Q: How does a binder cover a mostly helical surface where oily and aromatic side chains lie among acidic and basic ones, when burying the first kind risks stripping water from the second? The target is a bacterial polymerase beta nucleotidyltransferase domain-containing protein, and the binder is an 84-residue minibinder.

Target: MKLGFKSIQEILSKHPQVLFSYLFGSFAKGKTHAASDLDIGVYVSENNEVKREALLDSIYNDLVKSKLPASLDLVDLRKLPSHVSYEIVAKGQILMCRDEKERIEFSCRVLREYFDMEYYRQRYYKKMMDRIEGGRFGHL

Starting binder: DDDEEREAARESMRKFLRALAEVFRKDARRLRRRRNIEGLVALLAIAANSILSKIREEDDVDFTAEDADEAKAPVAQELEREEE

Computed backbone of the complex, before any changes:
């Protein structure tokens, strides 16, 4: 993580339930343009979804009070589709982290789930094509 | 087809291991830069457990200790560079 995000890192660090956060999307890739959003994901320790939504709202409000370079898109890292989570883990940048063990375990879960889902999608498609071409009528 | 399913499982495992190695290489570099030795040791342990858990789930997957060592190598290399 380089220069330009110090105030974001400081604000996130003041929220004790934020265990870690990633910058992703165009800002993480260094390929921004006028319509680019500032994409930030947070992983919070709160397990209750309603309380977690309230916590994200609080974090969002604190962040937008600072001078941000673009429209903020703040997401809950615990509620993302596997392909989005994979993009964040594989291509994103860590903004802050207070629990490295939990972050590393998150990374492993995301990678495992992503490639497990790829395997099952391929297997399902194959079985569907076999039913069409091979004829279920010729098998049990 | 059993052979095609087994090959698909092996390819999924290889993709997982390559992605894990890439992500963990970046993690190891970051933790080394921060002089976080405990984090580097945790990274290696979590990587090893993740690989072993995947291997145990794939009954017909032909993976060796060398495959596991290759996935862990980036972390092990960073630990060696951090020797004081």
């Amino acid at each position: 993580m380089k220069l330009g995000f110090k105030s974001i890192q400081e604000i996130l660090s003041k929220h004790p339930q934020v265990l870690f956060s990633y910058l992703f999307g165009s800002f993480a890739k260094g390929k921004t343009h006028a319509a680019s959003d500032l994409d930030i994901g947070v992983y919070v320790s709160e397990n209750n979804e309603v309380k977690r939504e309230a916590l994200l709202d609080s974090i969002y409000n604190d962040l937008v009070k600072s001078k941000l370079p673009a429209s903020l898109d703040l997401v809950d890292l615990r509620k993302l589709p596997s392909h989005v989570s994979y993009e964040i883990v594989a291509k994103g940048q860590i903004l802050m982290c207070r629990d490295e063990k939990e972050r590393i375990e998150f990374s492993c879960r995301v990678l495992r789930e992503y490639f497990d889902m790829e395997y099952y999608r391929q297997r399902y498609y194959k079985k569907m094509m076999d039913r069409i071409e091979g004829g279920r009528f010729g098998h049990l | 087809d059993d052979d095609e399913e087994r090959e698909a499982a092996r390819e999924s495992m290889r993709k997982f291991l390559r992605a894990l190695a890439e992500v963990f290489r970046k993690d190891a570099r970051r933790l080394r830069r921060r002089r976080n030795i405990e984090g580097l040791v945790a990274l290696l342990a979590i990587a090893a457990n993740s690989i072993l858990s995947k291997i145990r789930e794939e009954d017909d997957v032909d993976f060796t200790a060398e495959d596991a060592d290759e996935a862990k190598a980036p972390v092990a290399q960073e630990l060696e560079r951090e020797e004081e």

A: In principle, it matches shape in the nonpolar parts and offers partners to the charges. Every structure and effect here is computed, and none comes from measurement. The binder meets the target with its first two helices. Each trial is compared with the template, the best design so far.

Q: The binder's Phe16, in helix 1, rests against the target's Leu111, Arg112 and Phe115. Predict the effect of Phe16Arg on complex formation.

A: Complex formation is predicted to be strongly disfavoured, and no reliable binding arrangement emerges. Arginine probably fails by bringing a positive charge into a nonpolar patch beside the target's Arg112.

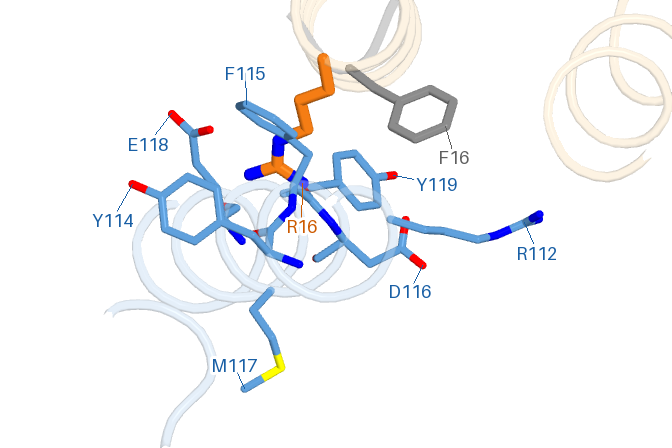
Phe16Arg overlaid on the earlier pose near target Arg112 and Phe115, with the old side chain gray, the new one orange and target residues blue. In every panel, a dashed line is a polar contact in that particular model; the text goes by what most predictions agree on, which may be fewer bonds.

Q: The binder's Ala19, a turn along, touches the target's Phe115. Does Ala19Phe give the target a stronger partner?

A: No, a far weaker one is predicted, with no trustworthy placement. The space may be too shallow for a ring.

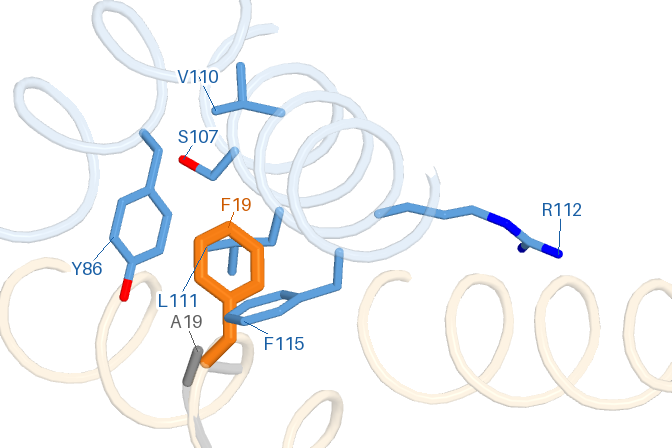
Ala19Phe overlaid on the earlier pose near target Tyr86, Leu111 and Phe115.

Q: Asp27, in binder helix 1, forms a salt bridge with the target's Arg103. Can Asp27Trp out-bind the template?

A: No, it is predicted to fall far short, and its position on the target is uncertain. Tryptophan removes the charge that pairs with Arg103, and its bulk may add to the harm.

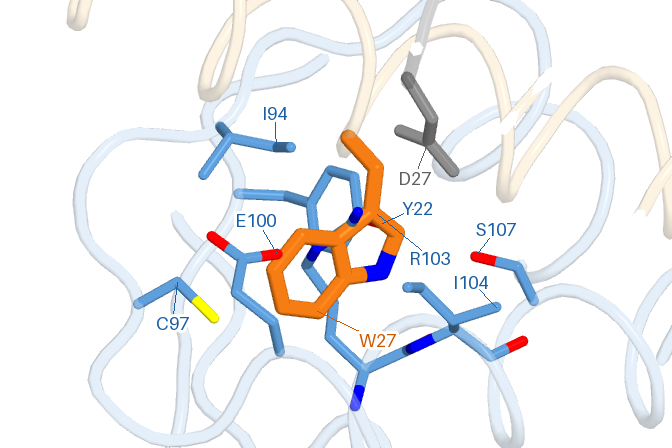
Asp27Trp overlaid on the earlier pose near target Glu100, Arg103 and Ile104.

Q: The neighbouring binder residue, Lys26, hydrogen-bonds to the backbone of the target's Ala90. Would Lys26Trp lose grip?

A: Yes, its predicted grip loosens greatly, leaving no dependable pose. A rigid indole presumably cannot reach that backbone as a flexible amine does.

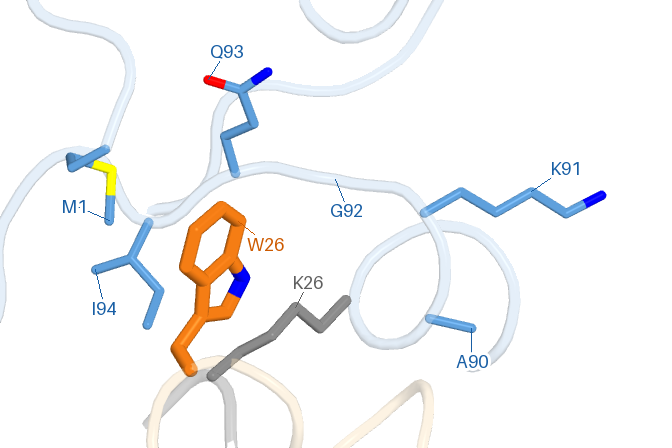
Lys26Trp with target Ala90, Lys91 and Ile94.

Q: Lys15, in binder helix 1, lies against the target's Phe115 and pairs with its Glu118. Say what Lys15Ala does to the interaction.

A: It loosens the predicted interaction. Alanine still touches Phe115, but the salt bridge is gone, which likely explains the cost.

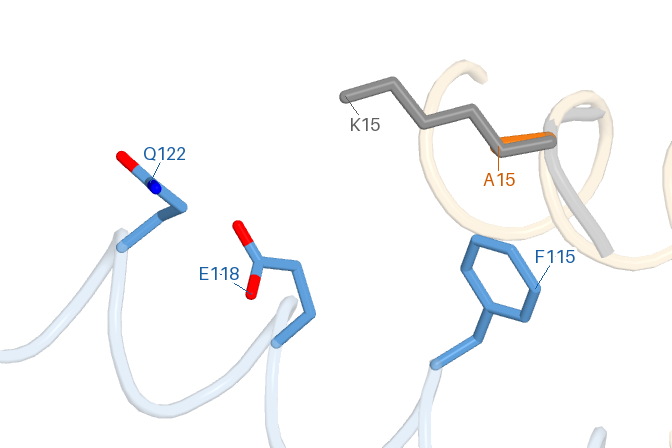
Lys15Ala with target Phe115, Glu118 and Gln122.

Q: Back to the binder's Asp27 and its bridge to target Arg103. If I introduce Asp27Ser, does binding go down?

A: Yes, predicted binding drops sharply. Serine hydrogen-bonds to the target's Glu100 and Arg103 and touches Glu100 and Ile104. Packing shifts elsewhere too, with binder Val23 leaving target Val89 and Leu111 for Ser107. Since both a large and a small neutral replacement fare badly, the negative charge seems to be what matters.

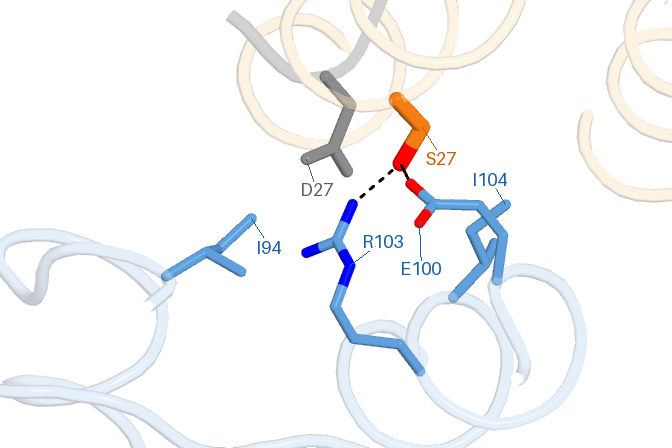
Ala-sized Asp27Ser with target Glu100, Arg103 and Ile104.

Q: In helix 2, the binder's Ser50 sits against the target's Cys108. Predict the effect of Ser50Thr on complex formation.

A: Complex formation is predicted to be favoured, and this variant becomes the template. Threonine keeps the Cys108 contact, while binder Ala9 loses touch with target Tyr119. The added methyl may fit more snugly against the fairly nonpolar cysteine, though no new contact confirms this.

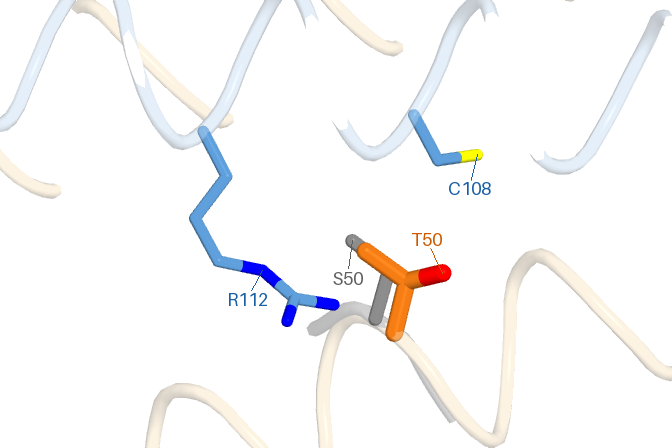
Ser50Thr with target Cys108 and Arg112.

Q: Arg30, in binder helix 1, lies on the target's Ile94 and bridges to Glu100, close to the like-charged Arg103. Does Arg30Pro make a stronger partner?

A: No, a much weaker one is predicted, without a credible docked structure. Proline gives up the packing and the bridge, and it lacks the backbone NH that a helix needs. Any of these could be responsible.

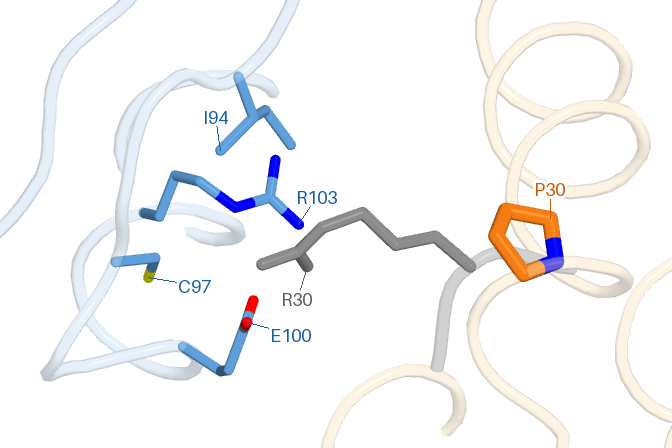
Arg30Pro overlaid on the earlier pose near target Ile94, Glu100 and Arg103.

Q: Ala45, in binder helix 2, has no lasting contact with the target. Can Ala45Glu out-bind the template?

A: Yes, it is predicted to, so the template now carries Ser50Thr/Ala45Glu. Glutamate makes no lasting contact either, and the interface does not explain the gain. An effect on the binder's own helices or overall charge is possible.

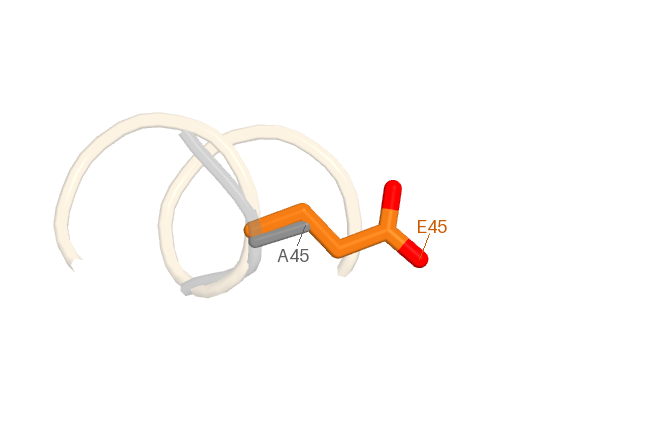
Ala45Glu, with no target residue near enough to draw.

Q: In this template, binder Ala19 still touches target Phe115. Would Ala19Phe lose grip here?

A: Yes, the modelled grip again loosens greatly. This time the ring is placed against the target's Tyr86 and Phe115, while binder Glu5 loses its contact with target Arg123. The bulk may prop the helix out of its best position, so an extra contact need not mean a better fit.

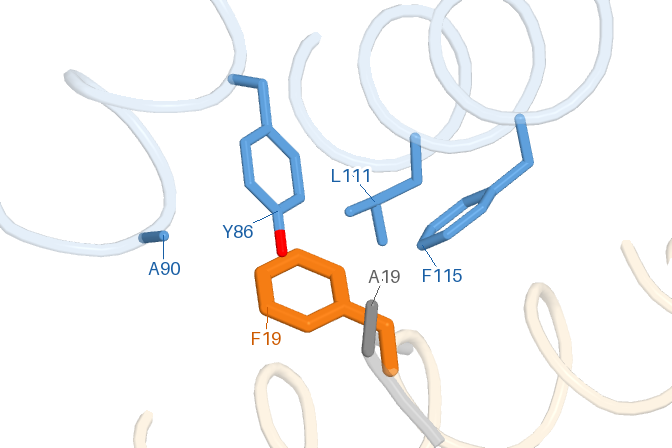
Ala19Phe with target Tyr86, Ala90, Leu111 and Phe115.

Q: Arg34, in binder helix 1, does not consistently touch the target. Say what Arg34Lys does to the interaction.

A: Nothing notable: the predicted interaction holds, and the mutation is not kept. Lysine also stays clear of the target and preserves the charge, so there is probably little to change.

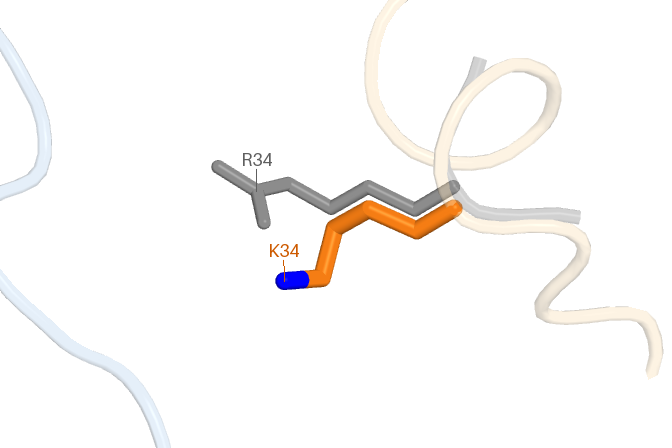
Arg34Lys, with no target residue near enough to draw.

Q: Phe24, in binder helix 1, now touches the target's Cys108. If I introduce Phe24Thr, does binding go down?

A: No, predicted binding holds about steady, and the template stays. Threonine makes no persistent target contact, which suggests that this ring contributes little to the interface.

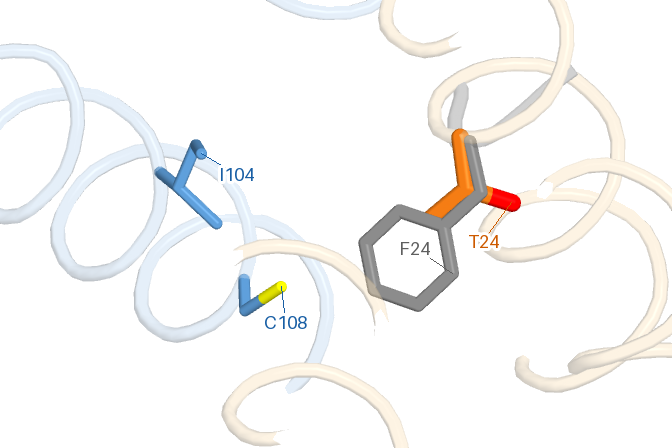
Phe24Thr with target Ile104 and Cys108.

Q: Gly39, in binder helix 2, only grazes the target's Ile104. Predict the effect of Gly39Ala on complex formation.

A: Complex formation is predicted to be disfavoured. The new methyl meets the target's Glu100, and binder Ile46 loses contact with target Lys101. Alanine usually suits a helix better than glycine, but here it may prevent a close approach.

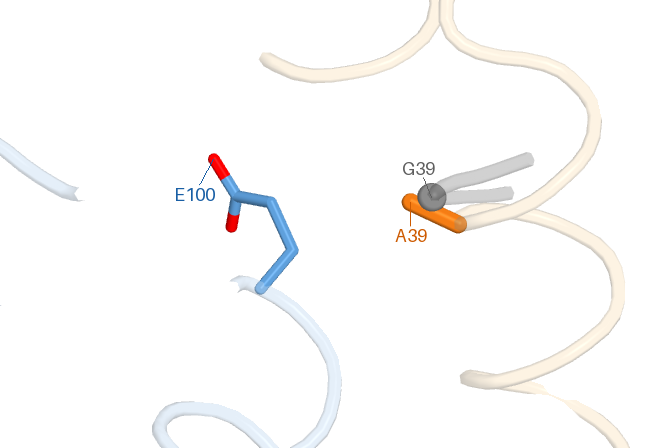
Gly39Ala with target Glu100.

Q: Lys54, in binder helix 2, forms a salt bridge with the target's Asp116. Does Lys54Arg make a stronger partner?

A: No, an equivalent one is predicted, so lysine stays. Arginine keeps the bridge and leans on the target's Arg112, bringing like charges together, and binder Glu4 ends up near target Asp130. Added packing and repulsion may cancel.

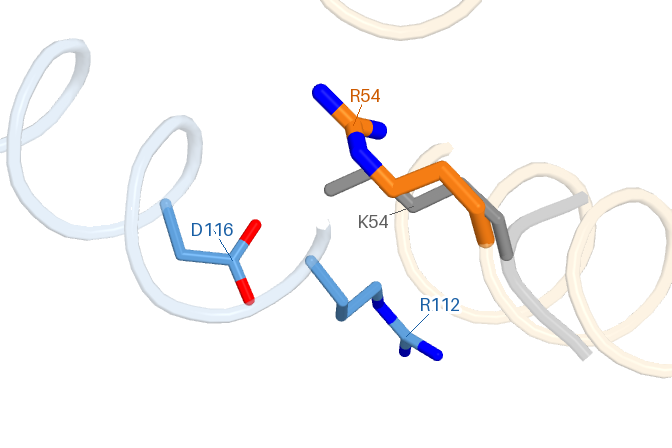
Lys54Arg with target Arg112 and Asp116.

Q: Return to the binder's Phe16, against target Leu111, Arg112 and Phe115. Can Phe16Ile out-bind the template?

A: No, it is predicted to fall short. Of those partners, isoleucine retains only Phe115. Binder Ala19 and Leu20 gain contacts with target Leu111 and Cys108 respectively, but binder Val23 loses target Val89 and binder Thr50 loses Cys108. Taken with the arginine result, this suggests that the position needs the breadth of the ring as well as its nonpolar character.

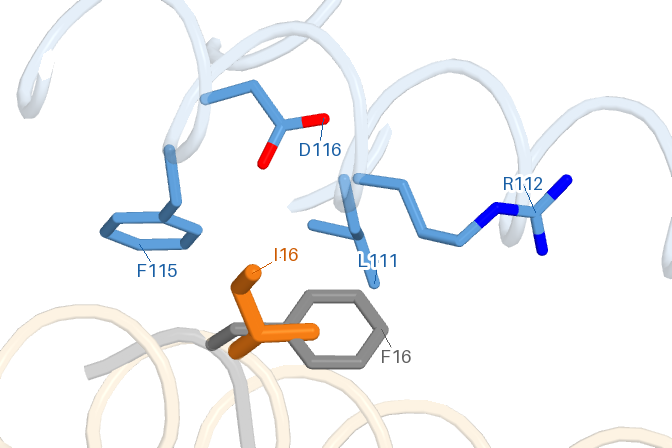
Phe16Ile with target Leu111, Arg112, Phe115 and Asp116.

Q: Ala8, early in binder helix 1, touches the target's Tyr119. Would Ala8Val lose grip?

A: No, its predicted grip stays about the same, and alanine is retained. Valine also rests on Tyr119, while binder Glu5 loses its contact with target Arg123. There seems to be room for the larger side chain but no reward for it.

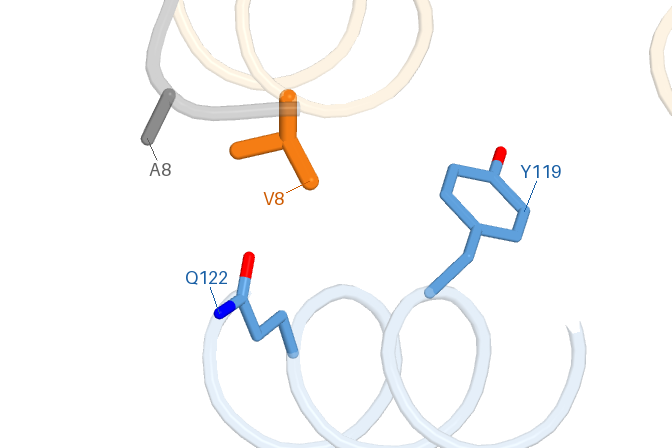
Ala8Val near target Tyr119 and Gln122, with the old binder overlaid on the new pose.

Q: Which design is best overall?

A: The one carrying Ser50Thr/Ala45Glu, which has a confidently modelled interface and is predicted to bind far better than the starting design.

Final binder: DDDEEREAARESMRKFLRALAEVFRKDARRLRRRRNIEGLVALLEIAANTILSKIREEDDVDFTAEDADEAKAPVAQELEREEE

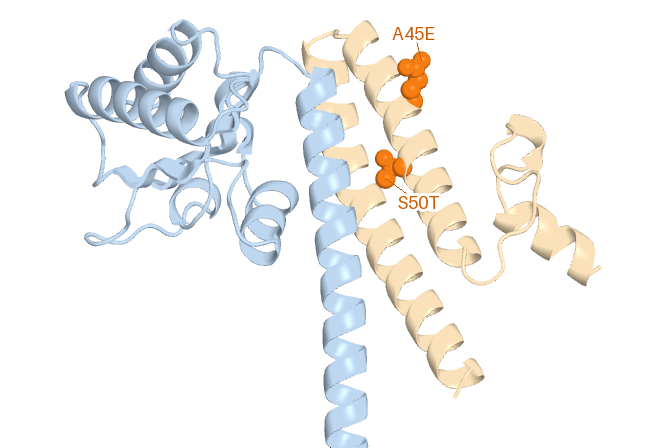
The final complex, with the target pale blue, the binder pale orange and the side chains at binder positions 45 and 50 as orange spheres.

Q: What does this target want from a binder?

A: The predictions favour a broad aromatic ring at binder position 16, lying across the target's Leu111, Arg112 and Phe115, with a small residue at 19. Binder Leu20, Val23, Leu43 and Ile46 extend the nonpolar contact, and Ser12 hydrogen-bonds to the target's backbone, though none of these is varied here.

Around that patch, they favour well-placed polar partners: binder Asp27 for target Arg103, Lys15 for Glu118, and Lys26 for the Ala90 backbone. Binder Arg30 pairs with target Glu100, although proline is too disruptive a test to show what that bridge is worth. In helix 2, they prefer threonine to serine at 50, glycine to alanine at 39 and, for unclear reasons, glutamate to alanine at 45. Lysine and arginine serve equally at 54, opposite target Asp116, and binder positions 8, 24 and 34 tolerate the changes tried.

The predictions argue against a positive charge or a smaller side chain at 16, added bulk at 19, 26 or 39, loss of the charge at 15 or 27, and proline within the first helix.